The target was the bacterial mycofactocin biosynthesis chaperone MftB.

Target sequence: MRSESVCLLNEGVQVRSERFGLLFYDYRGPRLYFLPTKDLIKDHFFNGKHTVSNLIEYICAKHREWPCLMVKKWLNHALDMLEGKGLIYEQSVC

Starting nanobody, numbered sequentially along the chain: QLQLQESGPGLVKPSETLSLTCTVSGGSILSGLYLWGWIRQPPGKGLEWIGHIDVFGKTKYEPSLENRVTISVDTSKNQFSLKLSSVTAADTAVYYCARKLYDTPVDHRGQGTLVTVSS

Here is the predicted structure of the unmutated complex.
Amino acid sequence: MRSESVCLLNEGVQVRSERFGLLFYDYRGPRLYFLPTKDLIKDHFFNGKHTVSNLIEYICAKHREWPCLMVKKWLNHALDMLEGKGLIYEQSVC
Amino acid sequence: QLQLQESGPGLVKPSETLSLTCTVSGGSILSGLYLWGWIRQPPGKGLEWIGHIDVFGKTKYEPSLENRVTISVDTSKNQFSLKLSSVTAADTAVYYCARKLYDTPVDHRGQGTLVTVSS
């Protein structure tokens, strides 16, 4: 389902990678929102060139000590939360 | 709005296992890569770090307690827990659950629950 989707920033939203996560600026609000992701999600993920499944595979390969099912669960929750806040939207690439 | 609430027995017999649960409300354990931890304050002493767990299940414990402590997380119930085995009177303390971001100070803490170890 979501695994074959890309994530894009909504209009008026910018994102920047920070040391412990991602900082979203929403000029429509205005508001700031920080998502603590360490270095697992780069700000350029939201340019739509990589699918959610690509990111899951990357994280799980980099962190083989983590259960990949939990990585997927965490990432889907994080993306759902960003979407619910109106910061991103997903687009199927099938 | 994130709230943490400790629950569990307030009285534990020596040599038995202290067991506490922290219920997280107003936010999800899955909301970010935080550390979920336990601290305690024995009578007349300062705060003492016990250990923490991340969302992926990786733990780190205070070395002096490592052989007796288990911290676990249940993301489906939005809870994490502490088990401390073979307790003695020295384990009597107010126990707090807490959230922190890596090397930063605790940003949310529960009200605390007194656990007394009594023979």

All structures and outcomes described here came from computational predictions, not from measurements.

The first mutant, Ser31→Val in the binder's CDR1, was predicted to be tolerated, with no clear change. Serine had rested against target Met81, whereas valine only grazed target Tyr33, Leu35, His77 and Met81. Nearby, target Trp74 gained a hydrogen bond to the backbone of binder Gly32 but lost its contact with binder Leu30, perhaps an even trade. The starting design remained the parent, the best design so far.

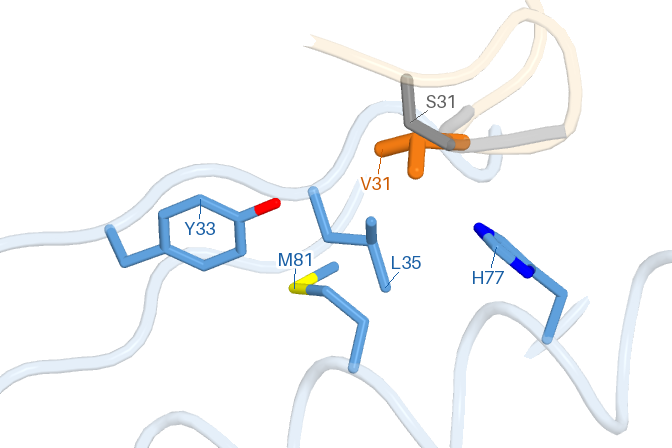
Ser31→Val is shown with the old side chain in gray, the new one in orange, and target Tyr33, Leu35, His77 and Met81 in blue. Here and below, any dashes link polar atoms that lie close in one sampled model; only those that persist from model to model count as bonds in the text.

Combining Leu30→Tyr in CDR1 with Tyr102→Trp in CDR3 was predicted to weaken binding. Leu30 had lain against Lys73, Trp74 and His77 on a target helix, and Tyr102 against target loop residues Phe20 and Lys38. The larger side chains may have fitted poorly, but the mutant could not be placed reliably.

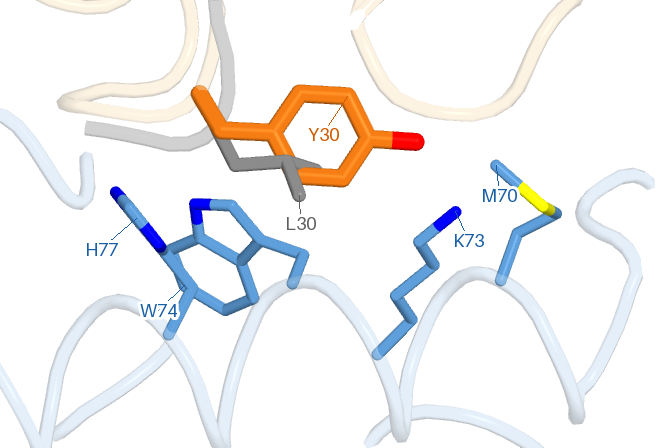
Leu30→Tyr is shown beside target Met70, Lys73, Trp74 and His77.

Val55→Gly in CDR2, together with Tyr102→Leu, gave a large predicted loss. Val55 had only brushed target Met70 and Trp74. Glycine may have loosened CDR2, or leucine may have been a poor substitute for the ring beside target Phe20, but no dependable model emerged to decide.

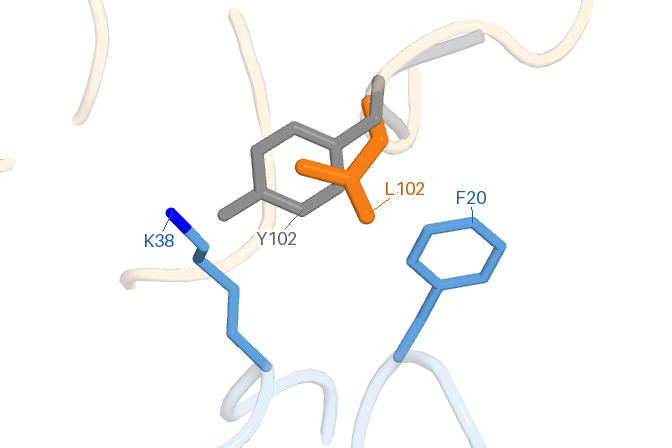
Tyr102→Leu is overlaid on the parent's pose, near target Phe20 and Lys38.

Tyr34→Leu in CDR1 with Tyr102→Glu was predicted to be severely damaging. The edits removed two rings, one from target Pro36 and one from target Phe20 and Lys38. The new binding geometry was uncertain, and neither edit could be blamed individually.

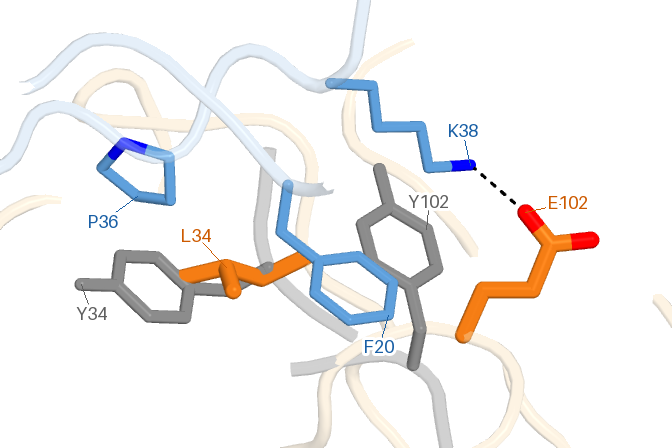
Tyr34→Leu and Tyr102→Glu appear with target Phe20, Pro36 and Lys38.

The next mutant paired Gly32→Phe in CDR1 with Tyr102→Gly and was predicted to impair binding greatly. Gly32 had sat just within reach of target Pro36 and Trp74. Crowding there and lost packing at position 102 were both plausible, though the modelled complex was too uncertain to show either.

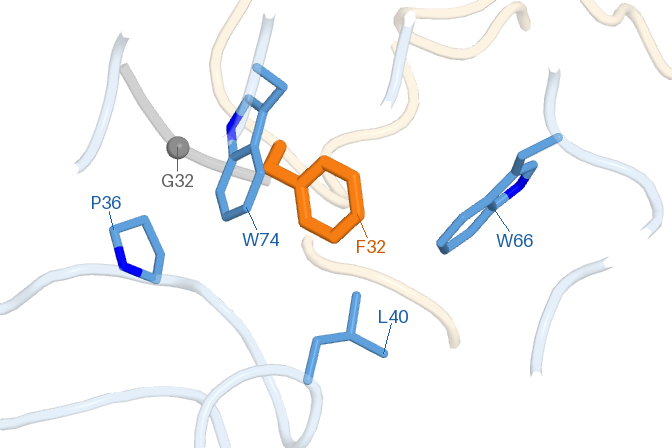
Gly32→Phe is shown among target Pro36, Leu40, Trp66 and Trp74.

Gly32→Ile with Val55→Ile produced a large predicted loss. Both edits added bulk where the parent had lightly touched target Trp74, and no trustworthy binding arrangement resulted. A light contact need not mean there is space to fill.

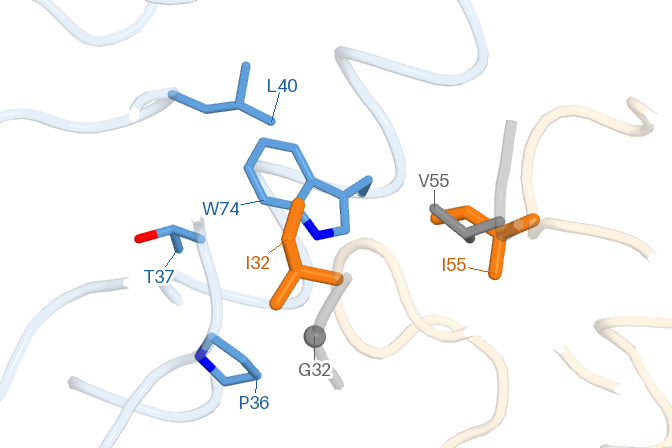
Gly32→Ile and Val55→Ile appear with target Pro36, Thr37, Leu40 and Trp74.

On its own, Gly32→Leu was predicted to weaken binding sharply. Its contacts could not be assigned, but it isolated position 32. Every bulky replacement there had accompanied a large loss, suggesting that CDR1 needed glycine's small size or backbone freedom to approach target Pro36 and Trp74.

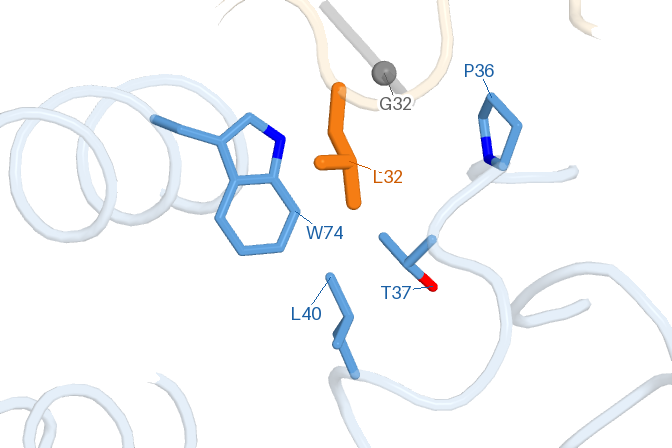
Gly32→Leu is shown near target Pro36, Thr37, Leu40 and Trp74.

Ser31→Gly was predicted to improve binding, and this mutant replaced the starting design as the parent. Serine's packing against target Met81 gave way to glancing contacts with target Leu35, Pro36, His77 and Met81. These hardly explained the gain, since valine had made similar ones. A second glycine may have let the loop settle more comfortably.

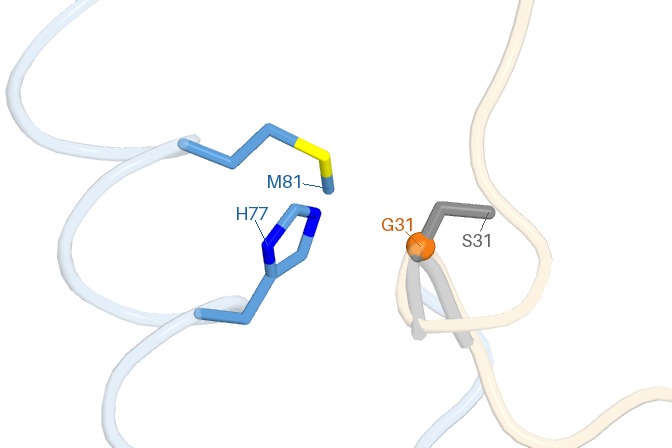
Ser31→Gly is shown beside target His77 and Met81.

In CDR3, Leu101→Gly was predicted to be damaging. Leucine had covered target Phe20 and Pro36, while glycine made no lasting contact. Binder Tyr102 also lost its hold on Phe20, so the leucine probably both buried hydrophobic surface and positioned its neighbor.

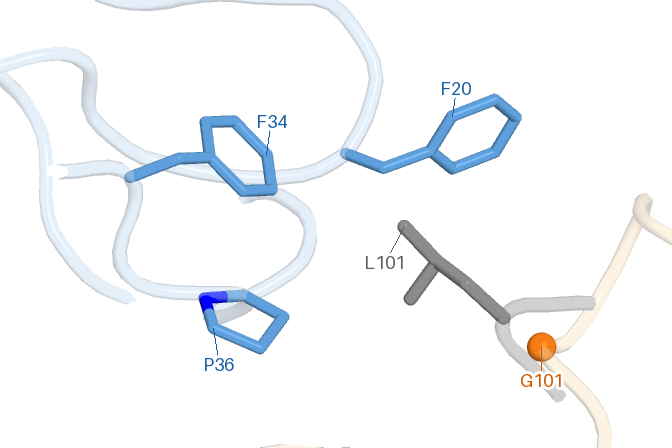
Leu101→Gly appears with target Phe20, Phe34 and Pro36.

Lys58→Glu in CDR2 and Thr104→Leu in CDR3 together brought a predicted gain, and both were carried forward. Lys58 had not engaged the target consistently, but Glu58 lay against target Trp66 and hydrogen-bonded to it, despite the like charge of target Glu65 nearby. Position 104 made no stable contact before or after. The contacts thus pointed toward Glu58, although the edits were not tested separately.

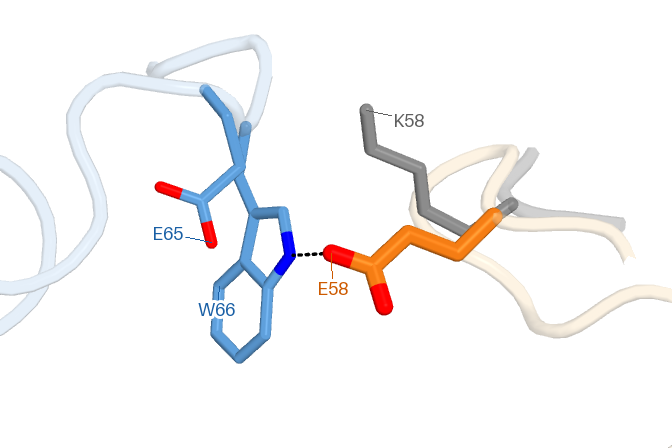
Lys58→Glu is shown beside target Glu65 and Trp66.

With Phe56→Met in CDR2, binding was predicted to weaken. Phenylalanine had occupied a hydrophobic patch formed by target Leu40, Trp66, Met70, Val71 and Trp74. Methionine kept these partners except Leu40. A broad, rigid ring probably filled the patch better than a flexible chain.

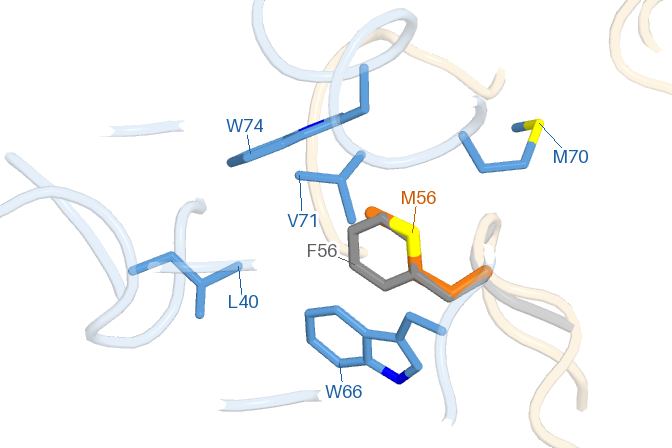
Phe56→Met is shown among target Leu40, Trp66, Met70, Val71 and Trp74.

The reversal Glu58→Lys, made with Asp103→Arg in CDR3, was predicted to impair binding. Lysine gave up the hydrogen bond and packing with target Trp66, and neither residue at 103 held a consistent contact. This supported a role for Glu58, though the arginine could also have contributed.

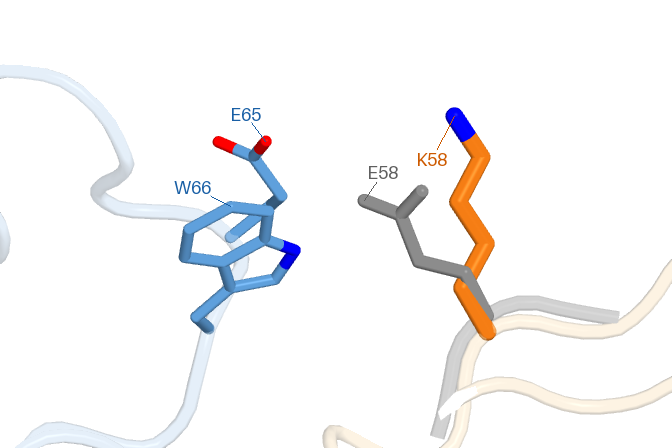
Glu58→Lys appears with target Glu65 and Trp66.

Asp54→Met in CDR2 with Tyr102→Glu was predicted to be advantageous, and the mutant became the parent. Asp54 had lacked a stable partner, whereas methionine reached target Trp66. Tyr102 had leaned on target Phe20 and Lys38 and hydrogen-bonded to the lysine's backbone; glutamate kept the Phe20 contact and formed a salt bridge with Lys38. Binder Leu104 now met Phe20 too, while binder Phe56 lost target Leu40. Glu102 had earlier been part of a large loss alongside Tyr34→Leu, a reminder that a losing pair does not condemn each of its edits.

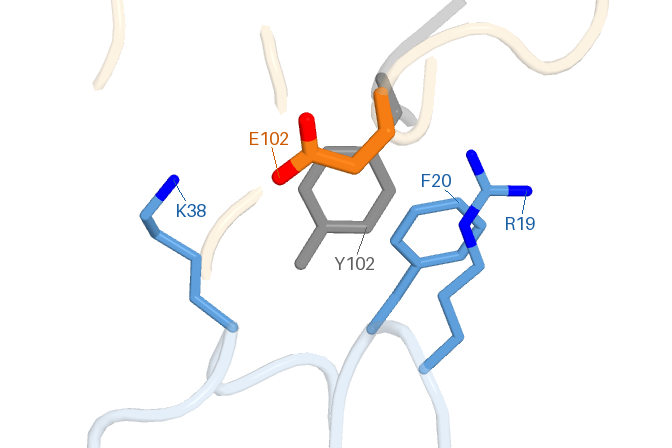
Tyr102→Glu is shown near target Arg19, Phe20 and Lys38.

For Glu58→Tyr with Leu101→Trp, the predicted loss was large. Tyrosine only skimmed target Trp66, without glutamate's hydrogen bond. Tryptophan kept target Phe20 and Pro36 and added Lys38, and the backbone of binder Gly32 gained a hydrogen bond to target Trp74. However, binder Asp103 lost a salt bridge it had made with target Arg19 in the parent, and binder Leu104 left Phe20. The bulky ring may have displaced its CDR3 neighbors.

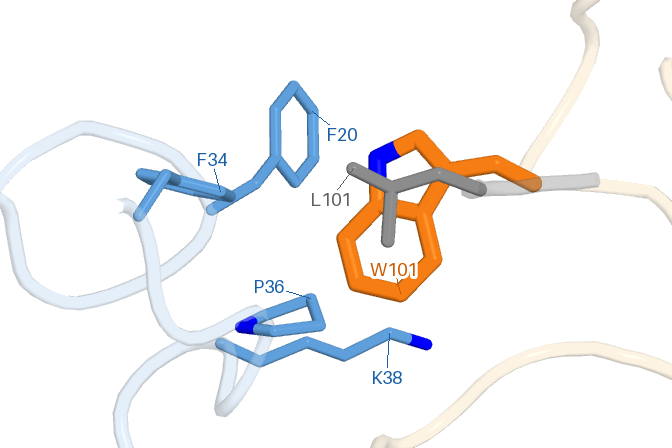
Leu101→Trp appears with target Phe20, Phe34, Pro36 and Lys38.

Glu102→Phe was predicted to weaken binding. Phenylalanine contacted both target Phe20 and Lys38 but could not form the salt bridge. This single edit suggested that, in this parent, pairing with the lysine's charge was worth more than aromatic packing.

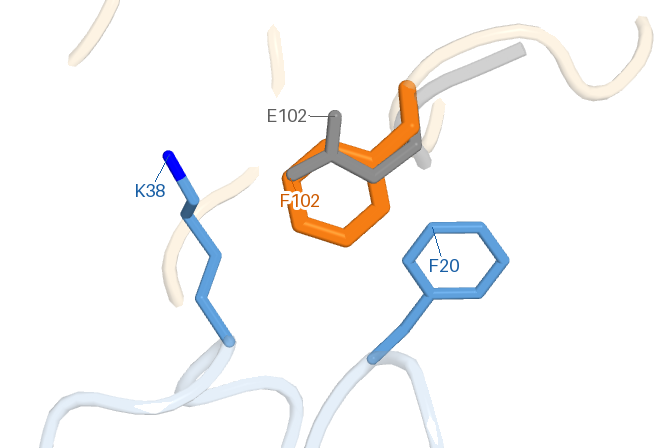
Glu102→Phe is shown beside target Phe20 and Lys38.

Met54→Gln combined with Leu101→Met was predicted to be highly damaging. Glutamine put a polar group where methionine had met target Trp66, and Met101 replaced a branched side chain against target Phe20 and Pro36. Either might have eroded hydrophobic packing, but without a reliable placement the cause remained open.

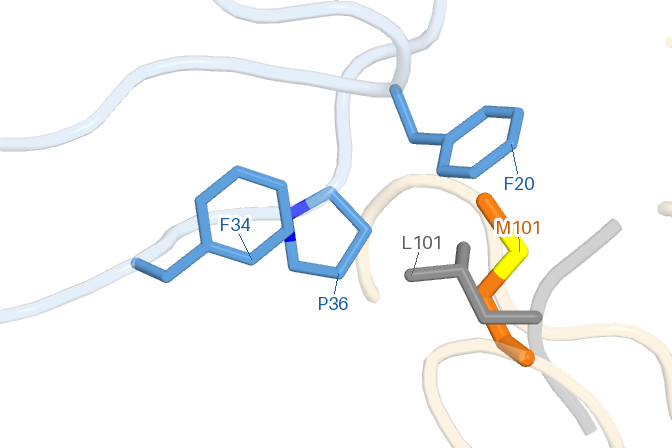
Leu101→Met is overlaid on the parent's pose, near target Phe20, Phe34 and Pro36.

Leu30→Ile with Leu104→Tyr gave a predicted loss. Both positions kept their target partners: Lys73, Trp74 and His77 for residue 30, and Phe20 for residue 104. The binder's framework residue Thr75 lost a hydrogen bond to target Lys73, but its Gly31 backbone gained one to Trp74 and its Asp103 reached Phe20. These mixed changes did not clearly explain the result.

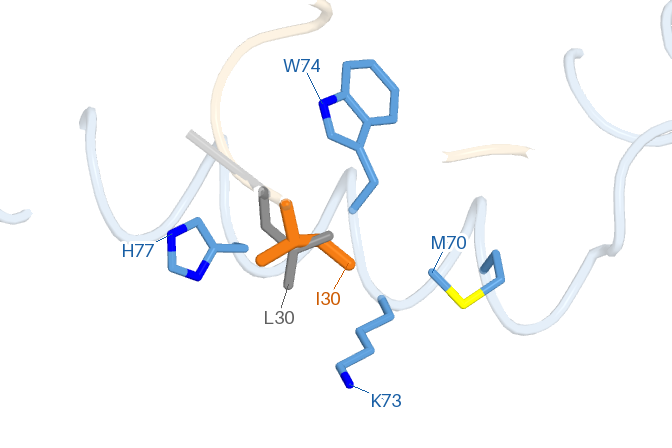
Leu30→Ile appears with target Met70, Lys73, Trp74 and His77.

The best design overall carried Ser31→Gly, Asp54→Met, Lys58→Glu, Tyr102→Glu and Thr104→Leu. Together these edits were predicted to strengthen binding greatly over the start, and the interface was modelled with confidence.

Final sequence: QLQLQESGPGLVKPSETLSLTCTVSGGSILGGLYLWGWIRQPPGKGLEWIGHIMVFGETKYEPSLENRVTISVDTSKNQFSLKLSSVTAADTAVYYCARKLEDLPVDHRGQGTLVTVSS

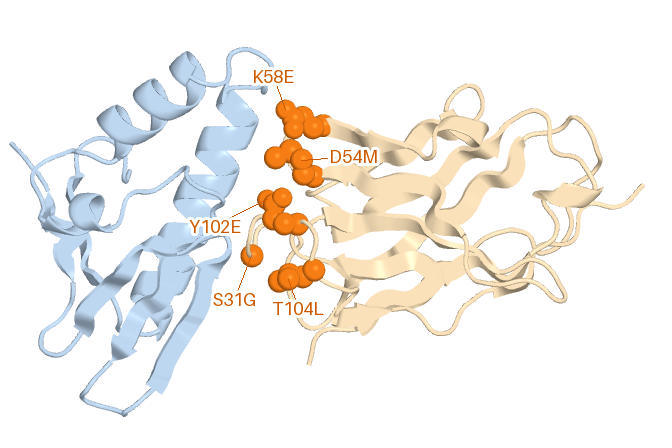
The final complex is shown with the target in pale blue, the binder in pale orange, and side chains that differ from the start as orange spheres.

Against MftB, the predictions favored a CDR1 with leucine at 30 on the target's Trp74 helix and glycines at 31 and 32. Binder Tyr34 rested on target Pro36. Binder Leu33, never edited, made a backbone-to-backbone hydrogen bond with that proline and nestled against target Thr37, Lys38, Leu40 and Trp74.

In CDR2, they favored aromatic Phe56 on the hydrophobic patch, with nonpolar Met54 and hydrogen-bonding Glu58 at target Trp66. In CDR3, they favored leucines at 101 and 104 around target Phe20, and acidic residues at 102 and 103 facing target Lys38 and Arg19. The preferences at 30, 34, 54, 58, 103 and 104 rested only on paired edits and were less certain. The clearest things to avoid in the binder were bulk at 32, removing the side chain at 101, exchanging the ring at 56 for methionine, and giving up the salt bridge at 102.